# Fitting a nanobody to an Hpt domain

The target is an Hpt domain-containing protein from Candidatus Magnetobacterium casensis: MAFEEDDEVIATYIEETSDRLDEIEDTLLGIHRTSRQEQEALLHGIFRCAHSIKAGANLLNLKHIEAISHSMENVLQFFRQHRHLPDEDAVTVLLSAIDGIRDLLRDIRVGRTSNISPAGVVSIVERLNMLMGQLHKP

The starting binder is a nanobody (VHH): EVQLVESGGGLVQTGDSLRLSCAASGSTSINFAMAWFRQAPGKQRELVARVMIYMGDFYADFAKVRFTISRDTAKQTVYLQMSSLRPEDTAVYYCAVLVDGRYYWGQGTQVTVSS

In silico complex, binder last:
């Protein structure tokens, strides 16, 4: 049947998403040291990476990854649209979201019990949403 | 611990093409962004182009038309194809990798474009 093909698609998603998360993380850690010319491209790039992670999670019915990546995408879209760099607090929240997705990917890879609970997923999403609320304050 | 070795520089004439190569090696080199920078005499080092696996290529305005960056991920090698070279392209060209938001540099290769 179809189970071996599904395993191959999921394995590819895990590998590609792990690489995308690494690029998002490296970018977040260093974007303030890049030129103004680079910063717009980098903000666009991390937004597109988060969008791709979300789209793949939706297609594969990975609800927890989809939830975190959707909220991450919203935060990254704000910075992209306003051409503002995330501050230390925003980076910290985004990095914890990245780590949450990494934990979920590891659980999928080993066929197994998450190091992050469903409540942990909700907590990450709530932190991202709280960040969005603060970014919209006058 | 990333080590970068540039090659392909030299003396060329206005209008010529030149291809630079840079091989990266070290303890952790997978998923690195790779870039070319240049530094002309008396000027600050400036980005020419950067390639990332998923975020695409970035070019400085002066490079967008005449230069192409590319990467062979299996060989951990980045290339810069330069065409329609001008005397103002004369510089030391540096390969770089971006790790944790910091660039790490090669030794550079001299490109000299004569009129």
């Amino acid at each position: 049947m179809a189970f071996e093909e599904d395993d191959e698609v999921i394995a590819t998603y895990i590998e590609e998403t792990s690489d995308r998360l690494d690029e998002i993380e490296d970018t977040l850690l260093g974007i303030h040291r890049t030129s103004r010319q680079e910063q717009e491209a980098l903000l666009h790039g991390i937004f597109r990476c988060a969008h791709s992670i979300k789209a793949g999670a939706n297609l594969l019915n990975l609800k927890h990854i989809e939830a975190i990546s959707h909220s991450m995408e919203n935060v990254l879209q704000f910075f992209r649209q306003h051409r503002h760099l995330p501050d230390e607090d925003a980076v910290t929240v985004l990095l914890s979201a990245i780590d949450g997705i990494r934990d979920l990917l590891r659980d999928i890879r080993v066929g197994r019990t998450s190091n992050i609970s469903p409540a942990g997923v909700v907590s990450i999403v709530e932190r991202l949403n709280m960040l969005m609320g603060q970014l919209h304050k006058p | 611990e990333v080590q970068l070795v540039e090659s392909g520089g030299g003396l060329v004439q206005t209008g010529d093409s030149l291809r630079l190569s840079c091989a990266a090696s070290g303890s952790t080199s997978i998923n690195f962004a790779m870039a070319w920078f240049r530094q002309a005499p008396g000027k600050q080092r400036e980005l020419v182009a950067r390639v990332m696996i998923y975020m695409g290529d970035f070019y400085a305005d002066f490079a967008k038309v005449r230069f192409t960056i590319s990467r062979d991920t299996a060989k951990q090698t980045v290339y810069l194809q330069m065409s329609s070279l001008r005397p103002e392209d004369t510089a030391v060209y540096y390969c770089a990798v971006l790790v944790d938001g910091r660039y790490y540099w090669g030794q550079g290769t001299q490109v000299t474009v004569s009129s």

The site is mostly helical and rich in acidic residues, including target D19, D22, E23, D26 and E38. Beside them lie the basic R20, a loop bearing R33, and a nonpolar patch formed by A41, L42, G45, I46 and C49. The nanobody meets this surface mainly through CDR2, with help from CDR1, CDR3 and the framework. Numbering runs sequentially along each chain and follows no antibody scheme.

Every structure and binding outcome here is computed, not measured. Each mutant is made from and compared with the best design so far, called the working design.

## 1. M52L+F58L

In CDR2, M52 rests against target E23, and F58 against target Q37, E38 and A41. What happens when both become leucine?

Prediction: The mutant ranks about the same and is not kept. L52 still meets target E23, while L58 only grazes E38 and L42. The binder shifts, and its R50 trades a salt bridge with target E38 for one with D26. New contacts may offset those lost.

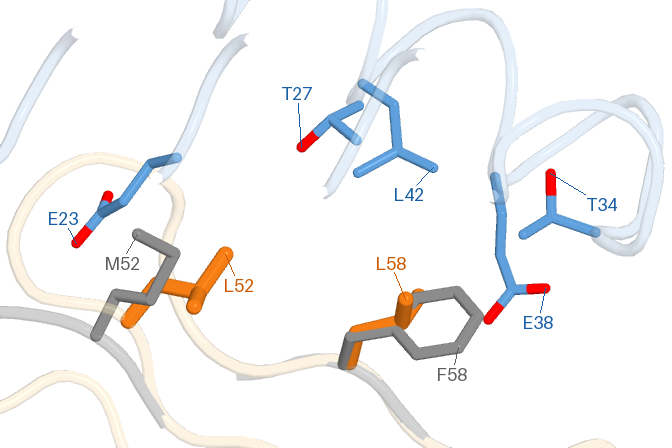
M52L+F58L near target E23, E38 and L42, with the old binder laid onto the new pose, old side chains gray, new ones orange and target residues blue. Only one of the repeated predictions is pictured each time, with dashes for its possible hydrogen bonds; the description keeps to bonds found in a majority of the models.

## 2. M52N+F58N

What if the same pair, lying against target E23 and the Q37, E38 and A41 patch, becomes asparagine?

Prediction: This ranks far worse, and no reliable binding pose emerges. Since two leucines are tolerated, at least one of these positions probably needs nonpolar bulk.

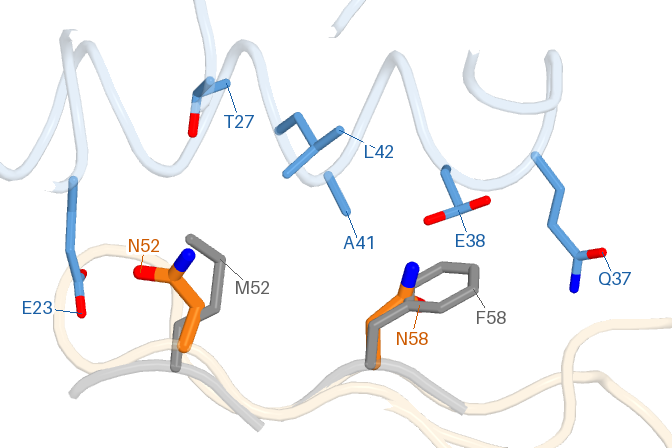
M52N+F58N laid onto the earlier pose, near target E23, Q37, E38 and A41.

## 3. D100N

D100 in CDR3 sits close to target D26, and both are negative. How does a neutral side chain of similar shape fare?

Prediction: It ranks better, and D100N enters the working design. N100 makes a backbone hydrogen bond with target D26. Removing the charge likely relieves repulsion and lets the loop settle against the helix.

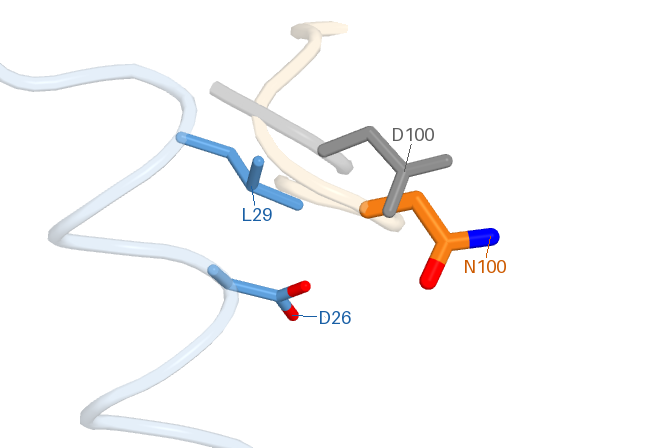
D100N beside target D26 and L29.

## 4. F58Y

The ring of binder F58 lies on target Q37, E38 and A41. What does adding a hydroxyl do?

Prediction: The mutant ranks worse, so F58 stays. Y58 hydrogen-bonds to target Q37 and still touches A41, but no longer packs against E38. The new bond apparently does not repay the altered fit of the ring.

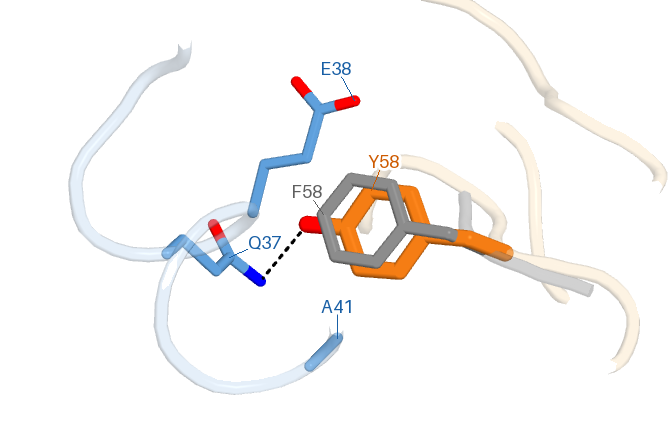
F58Y beside target Q37, E38 and A41.

## 5. I53L+G101S

I53 in CDR2 and G101 in CDR3 make backbone hydrogen bonds to target E23 and R33, respectively. How do leucine and serine compare?

Prediction: Together they rank worse and are dropped. L53 keeps the bond to target E23 and adds contact with D19, but S101 loses R33 and only brushes D26. Binder F32 also leaves target E23. The loop may need glycine's flexibility, though neither substitution is tested alone.

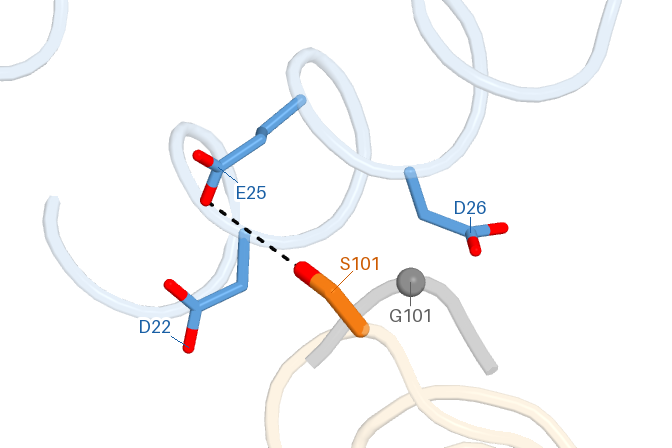
G101S near target D22, E25 and D26, with the old binder laid onto the new pose.

## 6. Y54S+Y103F

Y54 in CDR2 covers target D19, R20 and E23, with a backbone hydrogen bond to E23, while Y103 in CDR3 hardly reaches target E38. What follows when one loses its ring and the other its hydroxyl?

Prediction: The pair ranks far worse, with no dependable pose. Losing the broad packing of Y54 is the likelier cause, but Y103F may contribute.

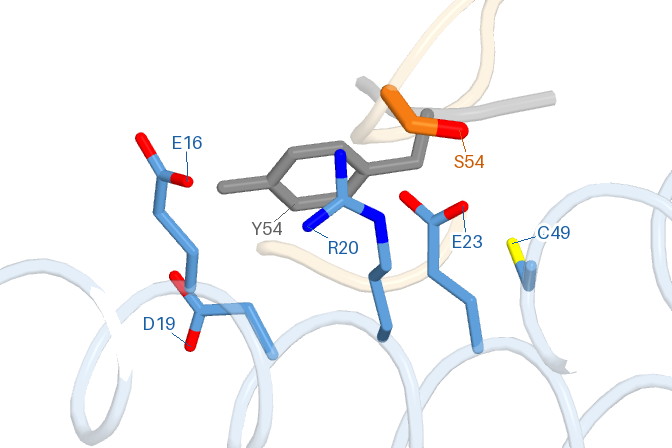
Y54S laid onto the earlier pose, near target E16, D19, R20 and E23.

## 7. L98D+G101A

In CDR3, L98 leans on target D26, and G101 bonds through the backbone to target R33. What comes of an acid at 98 and an added methyl at 101?

Prediction: The mutant ranks far worse and cannot be placed with confidence. D98 could repel target D26, and alanine could strain the loop; the two effects cannot be separated here.

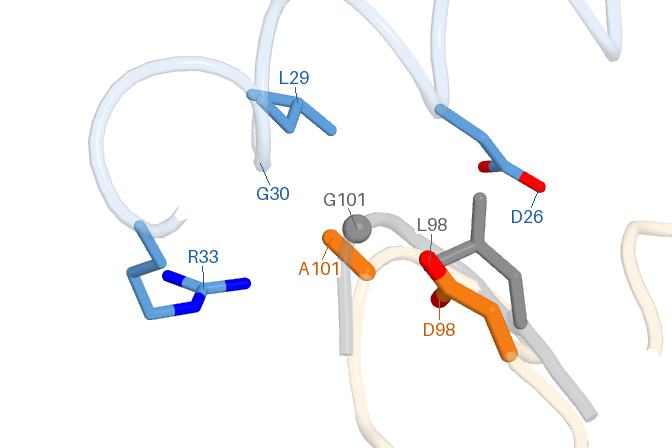
L98D+G101A near target D26, L29, G30 and R33.

## 8. L98K+R102K

Binder L98 touches target D26, and nearby in CDR3, R102 skims target R33. How does lysine do at both positions?

Prediction: It ranks far worse, leaving the pose uncertain. Charge alone would favor lysine near target D26. With both acid and base appearing in poorly ranked pairs, position 98 may need leucine's nonpolar shape.

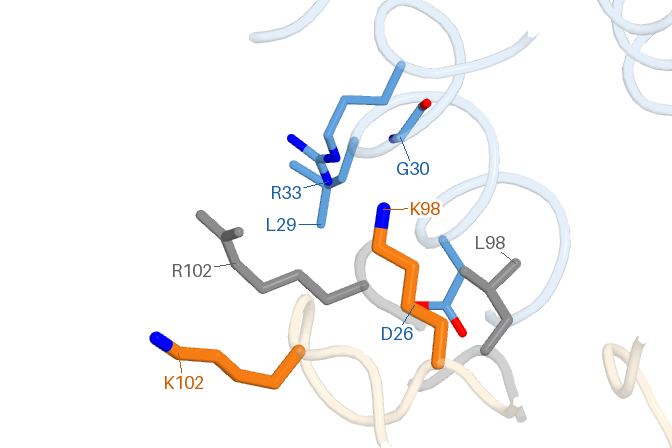
L98K+R102K laid onto the earlier pose, near target D26 and R33.

## 9. F32Y+G101D

F32 in CDR1 currently lies against target D22, E23 and D26, and binder G101 bonds to target R33. What happens with tyrosine and aspartate in their places?

Prediction: This mutant ranks far worse, without a convincing pose. Serine, alanine and aspartate at 101 all accompany lower rankings, which suggests that glycine matters, although each comes with a second substitution.

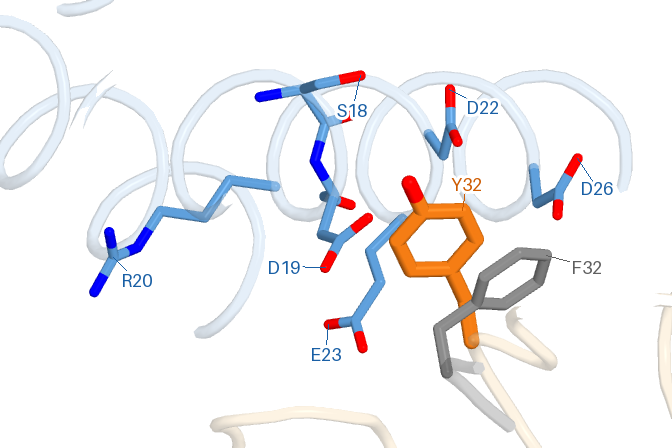
F32Y laid onto the earlier pose, near target D22, E23 and D26.

## 10. Y54D+Y103V

Binder Y54 spans target D19, R20 and E23, whereas binder Y103 just grazes target E38. How do aspartate and valine fare?

Prediction: They rank far worse, and no trustworthy pose is found. D54 would remove the ring and put a negative charge between target acids, plausibly outweighing any attraction to R20. The share due to Y103V is unknown.

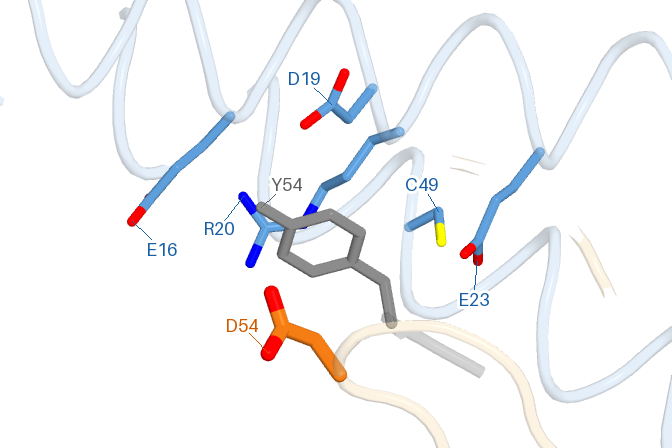
Y54D laid onto the earlier pose, near target D19, R20 and E23.

## 11. N31K+M52F

N31 in CDR1 has no lasting target contact in the working design, and binder M52 rests on target E23. What do a positive charge and an aromatic ring change?

Prediction: The mutant ranks better, and both substitutions join D100N in the working design. K31 forms a salt bridge with target D19. F52 keeps target E23 and reaches L42, which binder M55 now touches too. Charge pairing and fuller packing may both help.

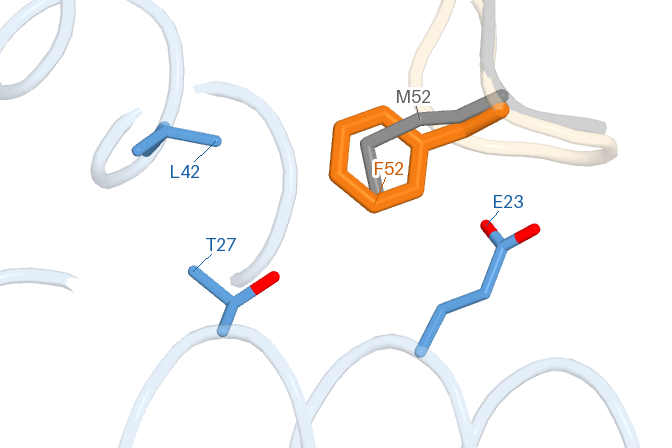
M52F beside target E23, T27 and L42.

## 12. F52R+Y54T

Binder F52 contacts target E23 and L42, and binder Y54 stretches across target E16, D19, R20 and E23. What if arginine and threonine replace these rings?

Prediction: The result ranks far worse, with no reliable placement. Arginine might pair with target E23, but any such gain is probably overwhelmed by the loss of aromatic packing.

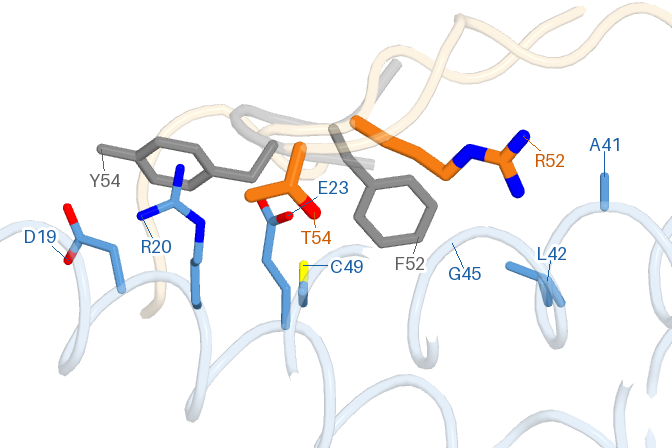
F52R+Y54T laid onto the earlier pose, near target D19, R20, E23 and L42.

## 13. R102E

Binder R102 sits near target R33, another positive side chain. Does reversing its charge matter?

Prediction: The ranking is about the same, and R102 stays. E102 only brushes target R33 and forms no salt bridge, so this position may be too peripheral for the reversal to count.

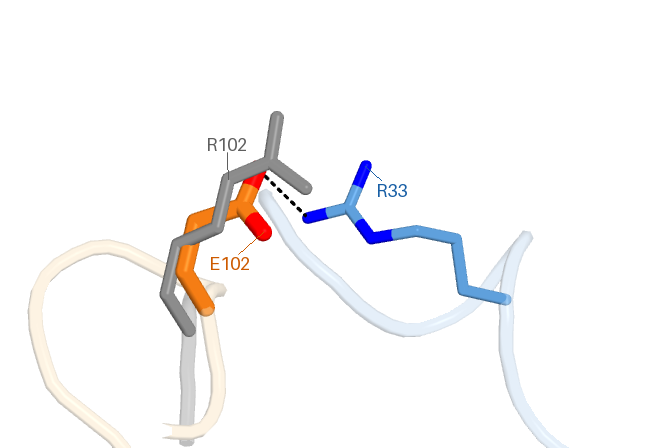
R102E beside target R33.

## 14. M55R+F58K

M55 in CDR2 makes a backbone hydrogen bond to target E23 and nestles among E23, T27, L42, G45, I46 and C49. Binder F58 covers target Q37, E38 and A41. How do positive charges fare here?

Prediction: The pair ranks far worse and yields no credible pose. Arginine would bring a charge into a largely nonpolar patch, which is likely costly even on an acidic target.

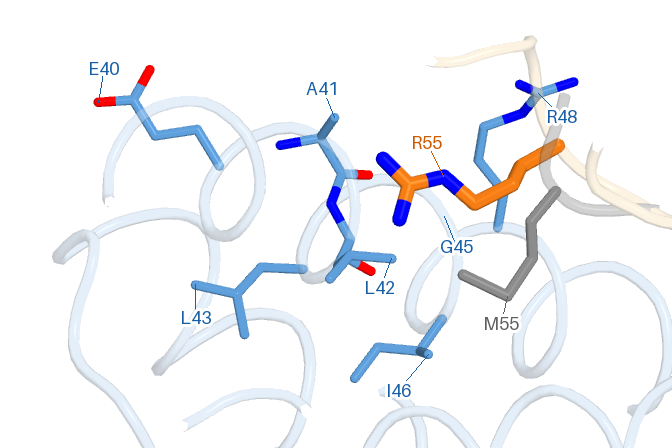
M55R laid onto the earlier pose, near target L42, G45 and I46.

## 15. F58K

What does lysine alone do in place of binder F58, on target Q37, E38 and A41?

Prediction: It ranks worse and is set aside. K58 scarcely reaches target Q37 and A41, and framework L47 and D61 lose their contacts with target E38 and Q37. Gains elsewhere apparently do not compensate. The milder decline suggests that M55R adds harm of its own in the previous mutant.

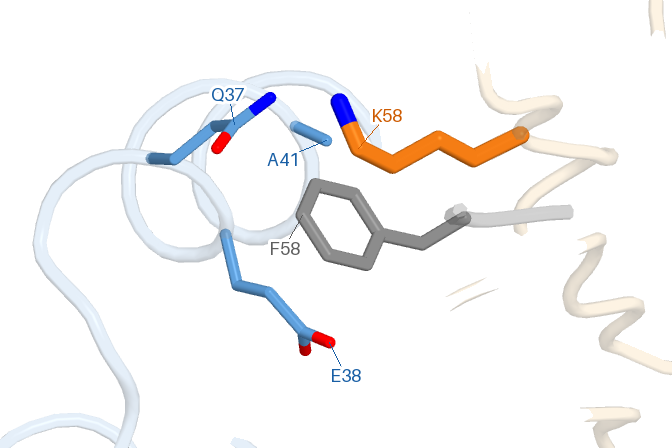
F58K beside target Q37, E38 and A41.

## 16. Y54E+N100Y

Binder Y54 lies across target E16, D19, R20 and E23, and binder N100 has its backbone bond to target D26. What results from glutamate at 54 and tyrosine at 100?

Prediction: The mutant ranks far worse. E54 gains a salt bridge with target R20 but packs less widely and sits near the like charge of D19. Y100 finds no stable partner, and binder G101 loses target R33. One salt bridge seems too little to cover these losses.

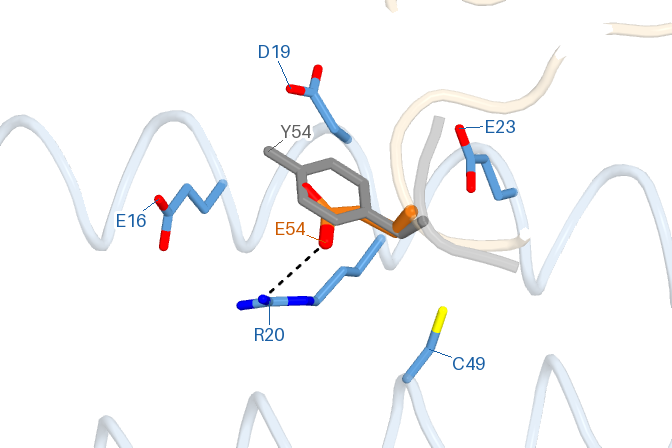
Y54E beside target E16, D19, R20 and E23.

## 17. F32K+R102L

Binder F32 now has no consistent target contact, and binder R102 remains near the positive target R33. How does lysine at 32 do together with leucine at 102?

Prediction: This ranks far better, and both substitutions enter the working design. K32 forms a salt bridge with target D26, while L102 only skims R33. The bridge is a plausible reason, and relief of repulsion at 102 may help, but neither substitution is isolated.

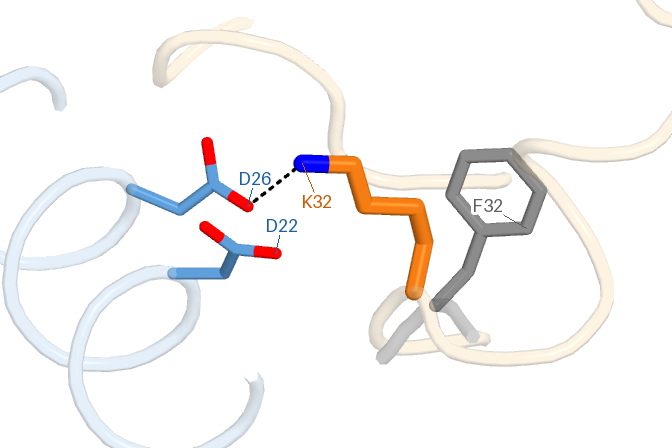
F32K beside target D22 and D26.

## 18. Y54N+N100E

Binder Y54 still covers target E16, D19, R20 and E23, and binder N100 still bonds to target D26. What happens with asparagine at 54 and glutamate at 100?

Prediction: The mutant ranks far worse and is discarded. The binder moves, leaving N54 without a steady partner and E100 in faint contact with target E88. Binder M55 loses its backbone bond to target E23. Both the missing ring and the restored negative charge probably disfavor the earlier pose.

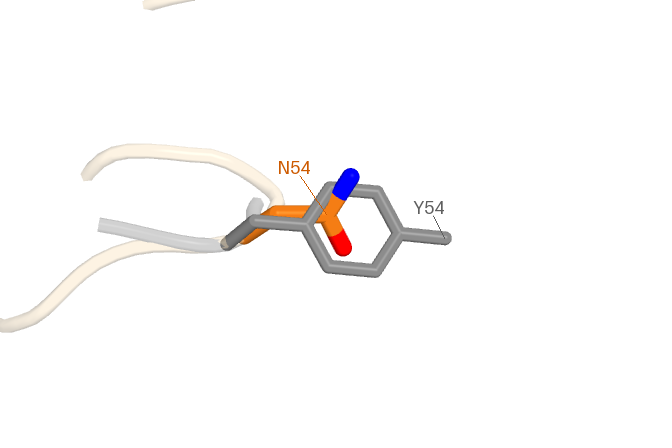
Y54N with the old binder laid onto the new pose and no target residue close enough to draw.

## What this target wants from a binder

The best design overall carries N31K+F32K+M52F+D100N+R102L. It ranks far better than the start, and its interface is predicted with confidence.

Its sequence is: EVQLVESGGGLVQTGDSLRLSCAASGSTSIKKAMAWFRQAPGKQRELVARVFIYMGDFYADFAKVRFTISRDTAKQTVYLQMSSLRPEDTAVYYCAVLVNGLYYWGQGTQVTVSS

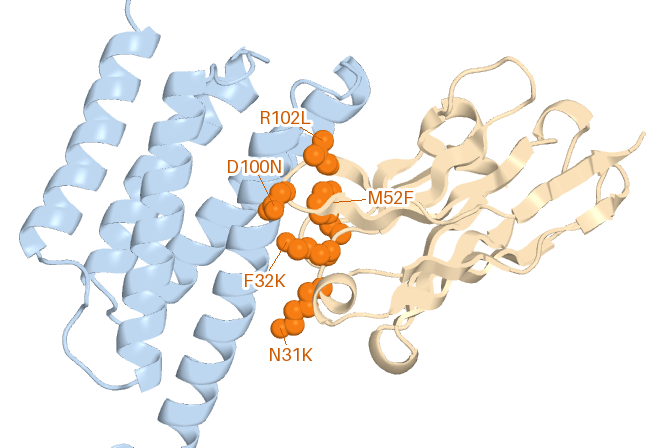
The final complex, with the target pale blue, the binder pale orange and the side chains that differ from the start as orange spheres.

The predictions favor an aromatic and nonpolar core in CDR2. Binder F52 lies on target E23 and L42, Y54 spans target E16, D19, R20 and E23, and M55 fills the patch from target L42 to C49. Binder residues 53 to 55 also hold target E23 through backbone hydrogen bonds. At binder position 58, phenylalanine suits target Q37, E38 and A41 better than tyrosine or lysine, with support from framework L47, R50 and D61.

Around that core, the predictions favor lysines in CDR1, with K31 pairing with target E15 and D19, and K32 with target D26. In CDR3 they favor nonpolar L98 and neutral N100 beside target D26, and G101 beside target R33. Binder position 102 appears more permissive.

They argue against an acid at binder position 100, against smaller polar replacements for Y54, and against charges at 55, 58 or 98, though much of this evidence comes from paired substitutions. On this acidic target, positive charge is predicted to help where a side chain with no steady contact can reach an acid, and to hurt where it displaces established packing.